Substitutions in a minibinder for an Actinoplanes sigma factor

The target is an RNA polymerase sigma-70 factor of the ECF subfamily from Actinoplanes, possibly a single domain of it.

Target sequence: MGRHAAASNRAAEEFERMVRPHLPALHAYVLRHTGGDETATEQVLDETLSRAAREPRRDLGVRPWLLLTARTVLRGGNRRATMPPAAVVAAMRELAPADRELIVRTYYGGASLAELAAGRGVPIARIKSDLFFAMRAVRAVLDQQVPK

Starting binder sequence: SELSEEEQIELFSKAHKIHIKKKKKELGNIKKLSKEQRENKLFELILKFFKLFHKIVSYYLARKNGGKYEFDEDDEDDEDDDELIEKALNSDDD

Predicted complex (target, then binder):
């Protein structure tokens, strides 16, 4: 049925052209959410694109539509959102050691801003700034796993 | 964009204080977890933090511009996944 229709073939080509600029971002998003599992990532991507082709959402932008569809596929599998130790580890490894220490002491040690300041012998305002930029750097690394 | 870095740092500090206070019990137990479990927990905490920070920034911008910001009726963490994804995608690439 779908193999024979010229209109169906043209629709498939239009769909591919529409999603193609977003495939790197979709791939990175899914890879992050499968914990770096390439096989699972390809399976989720295939299902995501299949669903998107069947149920287009023109009222959304293409990228939000694809990513929401991917999230649905990820949640519909017997997969907890195993957002990936690998992505976080990679982000932490790319930080300067001092920045990594701030995040580790905050989240593993529960340190307050005042405790961080006392430990480094600096004003609390310096810790506010340092922690802000450290966390922003983590966010930037995580976002790089979703190409733009 | 509409926030200076100084404003962002102060809002970040407010979010940080709220977040750490709310998660103090979970953070106290993190040392007992395996390496993989700690990494998963850290990721969950970082995502929840950015969700909180984002909400606080939105509230601040609404108030600064003379409007009122009403929090979404869906302020439960688990129920915000779709809205969080849409919001992040609309802001990350534009």
């Amino acid at each position: 049925m779908g193999r024979h229709a010229a209109a169906s073939n043209r629709a498939a080509e239009e769909f591919e052209r529409m999603v193609r600029p977003h495939l790197p971002a979709l791939h990175a998003y899914v890879l992050r959410h499968t914990g770096g599992d390439e096989t699972a990532t390809e399976q989720v991507l295939d299902e995501t694109l299949s669903r998107a082709a069947r149920e287009p959402r023109r009222d959304l932008g293409v990228r939000p539509w694809l990513l929401l569809t991917a999230r649905t596929v990820l949640r519909g599998g017997n997969r907890r959102a195993t957002m990936p130790p690998a992505a976080v580890v990679a982000a932490m490894r790319e930080l300067a050691p001092a920045d990594r220490e701030l995040i580790v002491r905050t989240y593993y040690g529960g340190a307050s801003l005042a405790e961080l300041a006392a430990g480094r012998g600096v004003p609390i305002a310096r810790i506010k700034s340092d922690l802000f930029f450290a966390m922003r750097a983590v966010r930037a690394v995580l976002d790089q796993q979703v190409p733009k | 964009s509409e926030l200076s870095e100084e404003e962002q740092i102060e809002l970040f500090s407010k979010a940080h204080k709220i977040h750490i206070k709310k998660k103090k019990k979970e953070l106290g137990n993190i040392k007992k977890l395996s390496k993989e479990q700690r990494e998963n927990k850290l990721f969950e905490l970082i995502l929840k933090f950015f969700k909180l920070f984002h909400k606080i920034v939105s509230y601040y911008l609404a108030r600064k511009n003379g409007g009122k910001y009403e929090f979404d009726e869906d302020d439960e963490d688990d129920e915000d996944d779709d809205e969080l994804i849409e919001k992040a995608l609309n802001s990350d690439d534009d």

All structures and binding effects described here are computed, not measured.

1. Q: The starting design is the current lead. In its first helix, I9 rests against target K128, S129 and F132. Might you tell me whether I to H at position 9 makes it a weaker predicted binder?

A: Yes, weaker, so I9 stays. The variant cannot be placed on the target with confidence. A polar histidine ring is probably a poor substitute for a compact hydrocarbon beside target F132.

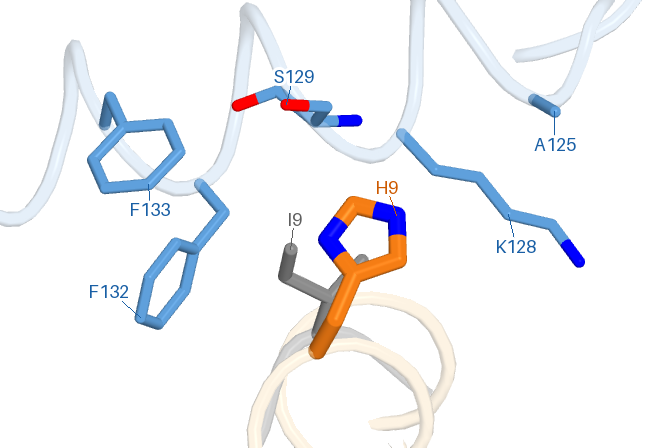
I to H at position 9 near target K128, S129 and F132, with the old side chain gray, the new one orange and target residues blue. Only one of the repeated predictions is pictured each time, with dashes for its possible hydrogen bonds; the text goes by what most predictions agree on, which may be fewer bonds.

2. Q: F43, in the binder's second helix, touches target M83, P84, V88 and L142. True or false: with F to E at position 43, predicted binding is less tight than for the current lead.

A: False; it is predicted to be far tighter, and this variant becomes the current lead. The binder shifts, E43 touches target V88 and hydrogen-bonds to its backbone, and binder I46 reaches target Y107. The carboxylate likely satisfies an exposed backbone NH near the start of a target helix, which phenylalanine cannot do.

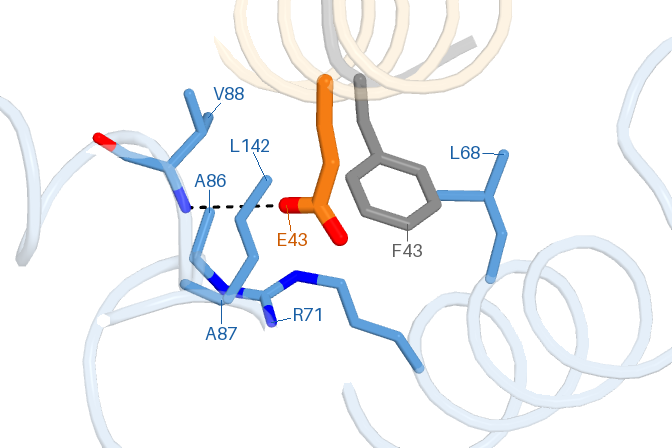
F to E at position 43, with target A86, A87, V88 and L142.

3. Q: Binder K55, in the second helix, has no lasting contact with the target. If K to R at position 55 were adopted, would it be worth keeping for predicted binding?

A: Not especially; computed binding barely changes, and K55 stays. Arginine finds no steady partner either, so the substitution seems merely to exchange one positive side chain for another outside the interface.

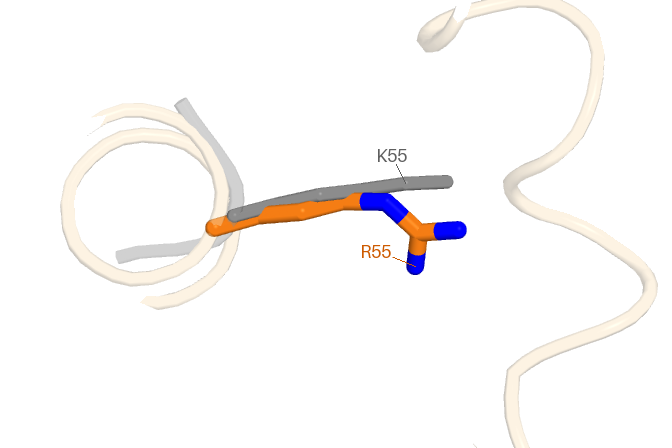
K to R at position 55, with no target residue near enough to draw.

4. Q: Binder Q8, in the first helix, lies against target F132. I wonder whether Q to F at position 8 weakens predicted binding.

A: Yes, greatly, and Q8 is retained. No reliable binding arrangement emerges. Although pairing aromatic rings can be favorable, this spot may accommodate a flexible, polar side chain more easily than a rigid ring.

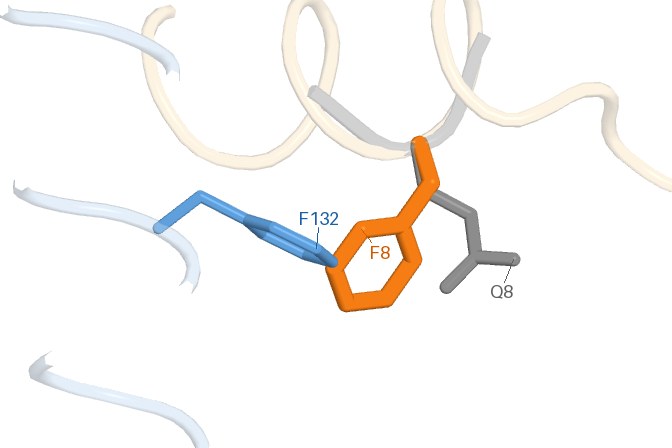
Q to F at position 8, beside target F132.

5. Q: Binder F50, in the second helix, sits against target M135 and R139. True or false: F to G at position 50 gives looser predicted binding than the current lead.

A: True, much looser, so F50 remains. The modelled placement becomes uncertain. Glycine removes the ring that covers those target side chains and also tends to destabilize helices; either effect could matter.

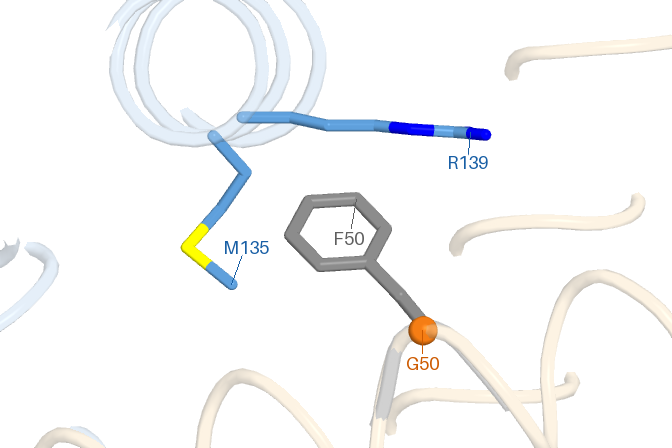
F to G at position 50, with target M135 and R139.

6. Q: Binder L27, in the first helix, only grazes target Y107. Would L to A at position 27 be worth adopting for predicted binding?

A: No, computed binding declines, and L27 stays. Alanine makes no steady contact, and the binder shifts. Binder I30 loses target Y108, and binder L42 loses target V88 and Y107. New contacts, including a salt bridge from binder E5 to target R136, apparently do not compensate. Leucine may help position its neighbors despite its own light touch.

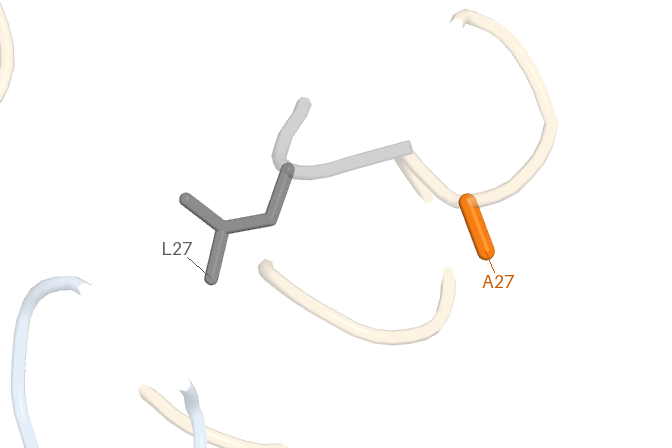
L to A at position 27, with no target residue within drawing range.

7. Q: Binder L42, in the second helix, nestles among target V88, Y107 and Y108. Could you tell me whether L to Y at position 42 makes a weaker predicted binder?

A: Yes, a far weaker one, and L42 is kept. The variant has no dependable modelled position on the target. This hydrophobic recess probably fits leucine but lacks room for a longer ring with a hydroxyl at its tip.

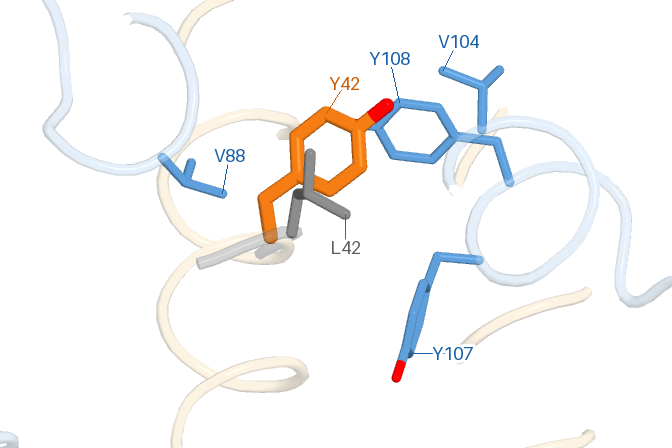
L to Y at position 42, among target V88, V104, Y107 and Y108.

8. Q: Binder F50 still meets target M135 and R139. True or false: F to Q at position 50 is predicted to bind less tightly than the current lead.

A: True, by a wide margin, so the current lead stands. Again the complex cannot be modelled confidently. Glutamine suits helices well, so backbone flexibility is unlikely to be the whole story behind the glycine result. Loss of the broad aromatic surface fits both.

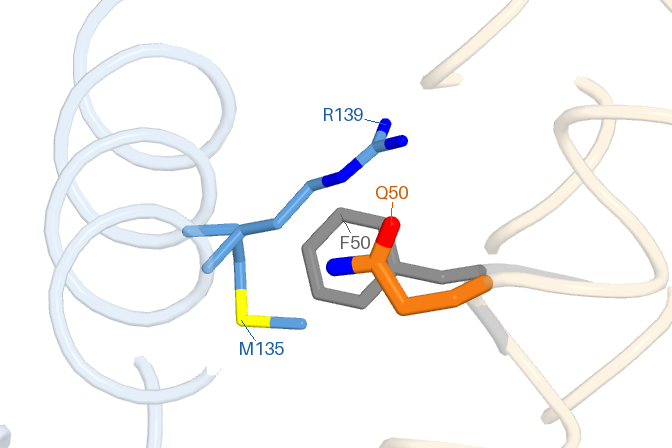
F to Q at position 50, next to target M135 and R139.

9. Q: Binder F12, in the first helix, contacts target L131, F132 and M135. If F to I at position 12 were adopted, would predicted binding justify keeping it?

A: No, it falls sharply, and F12 stays. No trustworthy placement is found. Being hydrophobic seems insufficient here: the shorter, branched isoleucine probably cannot span this patch as the flat ring does.

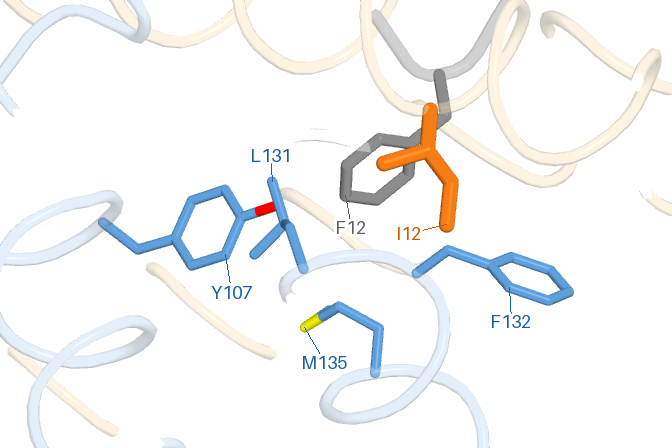
F to I at position 12, with target Y107, L131, F132 and M135.

10. Q: Binder L27 brushes target Y107. I was wondering whether L to W at position 27 makes the predicted binding weaker.

A: Yes, weaker, and leucine is retained. Tryptophan touches target G110 instead. Binder E43 gains target A86 and A87, and binder E5 pairs with target R136, but binder L45 loses target Y107 and binder I46 loses target V138. Since alanine also falls short, a medium-sized side chain seems best for preserving the surrounding packing.

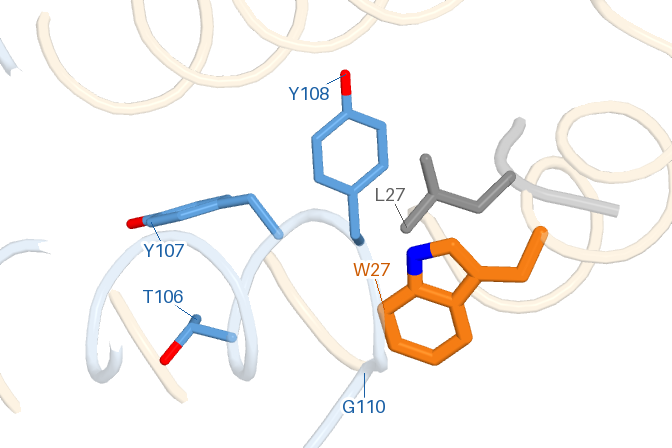
L to W at position 27, near target Y107, Y108 and G110.

11. Q: Binder E43 touches target V88 and hydrogen-bonds to its backbone. True or false: E to M at position 43 loosens predicted binding relative to the current lead.

A: True, and by a lot, so E43 stays. The binder shifts, and methionine lies against target P85 and V88 without the hydrogen bond. A salt bridge appears between binder D75 and target R75. With both phenylalanine and methionine well behind glutamate, the polar link to the backbone looks more valuable than hydrophobic contact.

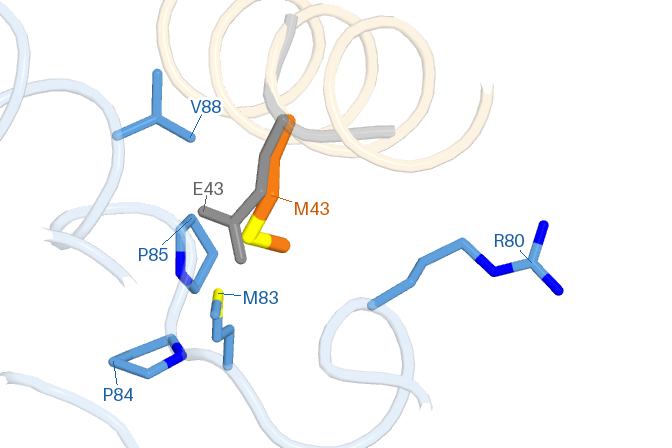
E to M at position 43, with target M83, P84, P85 and V88.

12. Q: Binder I46, in the second helix, fits against target Y107, M135 and V138. Is I to V at position 46 worth keeping for predicted binding?

A: No, computed binding drops steeply, and I46 remains. Valine touches target V88 and Y107 but no longer M135 or V138. Despite some gains elsewhere, binder L42 loses target V88 and binder L45 loses target Y107. Isoleucine's extra carbon likely provides the reach to bridge this groove.

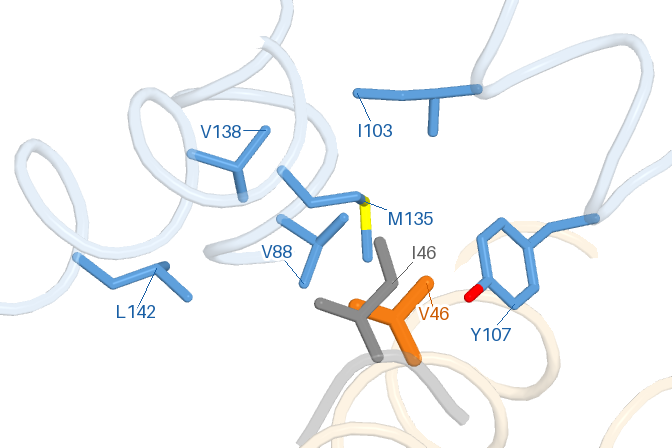
I to V at position 46, among target V88, Y107, M135 and V138.

13. Q: Binder E44, in the second helix, forms a salt bridge with target R57 and touches target L60. Might E to Q at position 44 make this a weaker predicted binder?

A: Yes, much weaker, so E44 is kept. Glutamine holds no steady contact. Binder E43 loses its hydrogen bond to target V88, and binder L42 and L45 lose some packing, although binder E5 and H16 gain contacts. Removing the charge plausibly breaks the salt bridge and unsettles the neighboring residues.

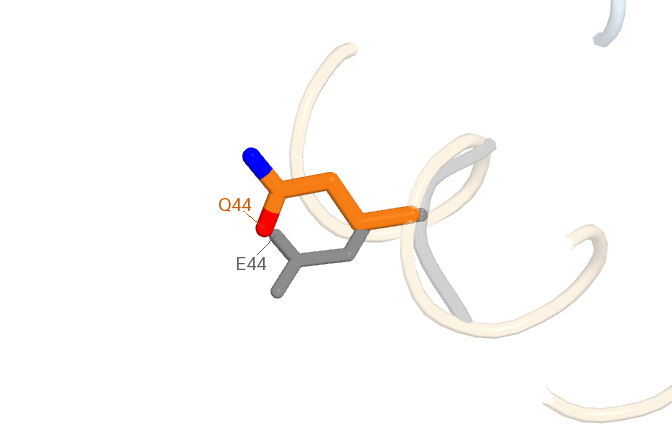
E to Q at position 44, with no target residue close enough to show.

14. Q: Binder H16, in the first helix, lies against target T106, L113 and L131. True or false: H to F at position 16 is predicted to bind less tightly than the current lead.

A: False; predicted binding is tighter, and this variant becomes the current lead. Phenylalanine keeps target T106 and L131 and trades L113 for Y107. Binder H19 now hydrogen-bonds to target Y107, binder I20 touches that same tyrosine, and binder E43 reaches target L142. A nonpolar ring probably suits this largely hydrophobic patch better than histidine does.

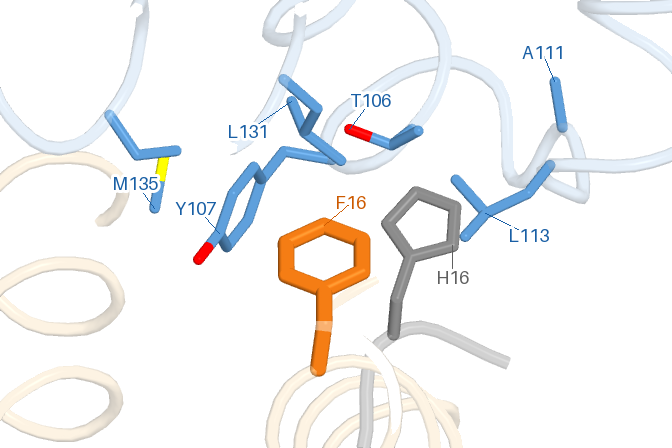
H to F at position 16, with target T106, Y107, L113 and L131.

15. Q: Binder F50 covers target M135 and R139. If F to W at position 50 were adopted, would it pay off in predicted binding?

A: Not especially; computed binding is about equal, and the current lead is unchanged. Tryptophan keeps those contacts and adds target R136. Binder F16 gains target M135, while binder R38 loses target Y108. The position seems to need an aromatic ring, with little benefit from enlarging it alone.

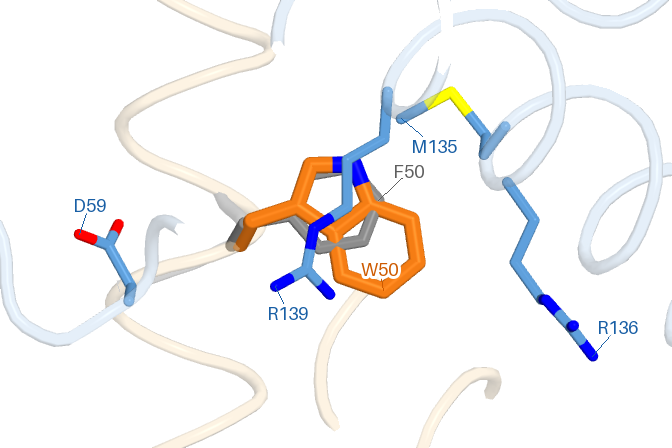
F to W at position 50, with target M135, R136 and R139.

16. Q: This variant combines L to A at position 27, E to F at position 36, E to S at position 43 and F to Y at position 49. Binder L27 touches target Y107, E36 skims target M83, and F49 meets target M135. Binder E43 forms a salt bridge with target R71, hydrogen-bonds to the backbone of target A87 and V88, and touches target V88 and L142. I wonder whether the combination weakens predicted binding.

A: Yes, severely, and none of it is carried forward. The binder's placement is too uncertain to read contacts from. Alanine at position 27 is unfavorable by itself in variant 6, and serine may be too short to replace E43, but the loss cannot be assigned to any one substitution.

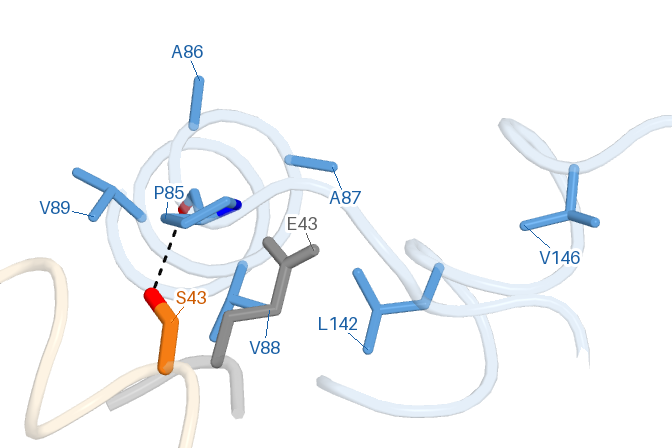
E to S at position 43, near target A87, V88, V89 and L142.

17. Q: This variant combines E to D at position 39, F to W at position 50, K to D at position 51 and D to E at position 75. Binder E39 touches target V89, and F50 meets target M135 and R139. Binder K51, in the second helix, and D75, in a loop, have no steady contacts. True or false: predicted binding is less tight than for the current lead.

A: False; it is predicted to be tighter, and the whole set is adopted. D39 still touches target V89, while D51 and E75 find no lasting partners. W50 contacts target M135, R136 and R139 and hydrogen-bonds to the M135 backbone. Binder F16 gains target M135, binder I20 gains target T106, and binder R38 loses target Y108. The hydrogen bond may help, as may the added negative charge near an arginine-rich surface. However, tryptophan alone makes little difference in variant 15, so no single substitution earns the credit.

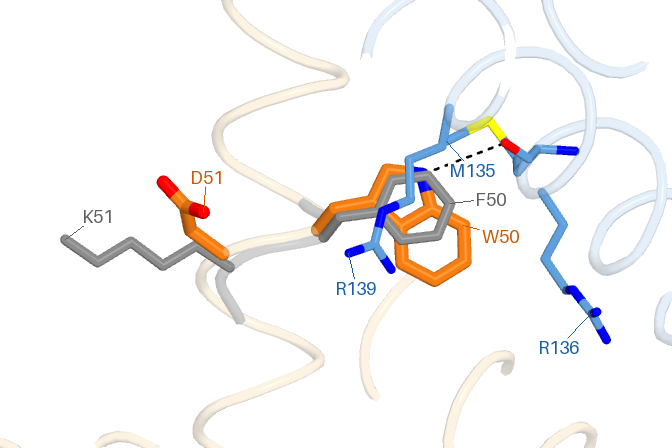
F to W at position 50 and K to D at position 51, with target M135, R136 and R139.

Variant 17 is the best design overall, with a confidently modelled interface and far better predicted binding than the start. It carries the substitutions of variants 2, 14 and 17.

Final binder sequence: SELSEEEQIELFSKAFKIHIKKKKKELGNIKKLSKEQRDNKLEELILKFWDLFHKIVSYYLARKNGGKYEFDEDEEDDEDDDELIEKALNSDDD

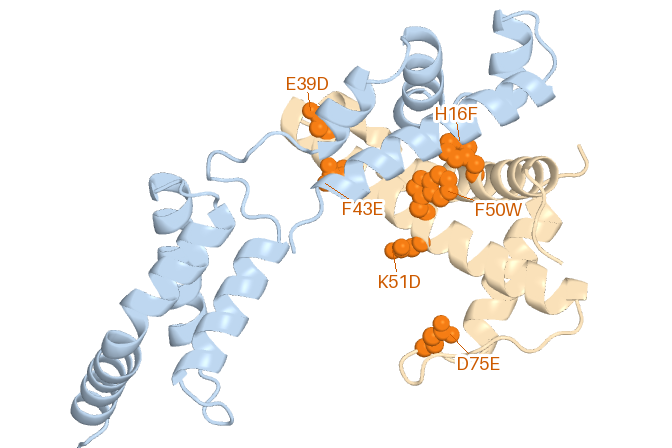
The final complex, with the target pale blue, the binder pale orange and side chains that differ from the start as orange spheres.

The predictions favor a binder whose two helices cover the target's hydrophobic surface around V88, Y107, Y108, L131, F132 and M135 with closely fitted side chains. In the binder's first helix, that means isoleucine at 9, phenylalanine at 12 and 16, and leucine at 27, with glutamine preferred over phenylalanine at 8. In the second, it means leucine at 42, isoleucine at 46, and phenylalanine or tryptophan at 50.

The favored polar anchor is glutamate at binder position 43, hydrogen-bonded to the backbone of target A87 and V88. Glutamate is also preferred at 44, although its salt bridge is absent from the final model. Binder E10, H19 and H54 make polar links to target K128, Y107 and R139 respectively, but their importance is untested.

The predictions argue against hydrophobic replacements at binder position 43, glutamine at 44, histidine at 9, smaller side chains at 12, 27, 46 or 50, and bulky rings at 8, 27 or 42.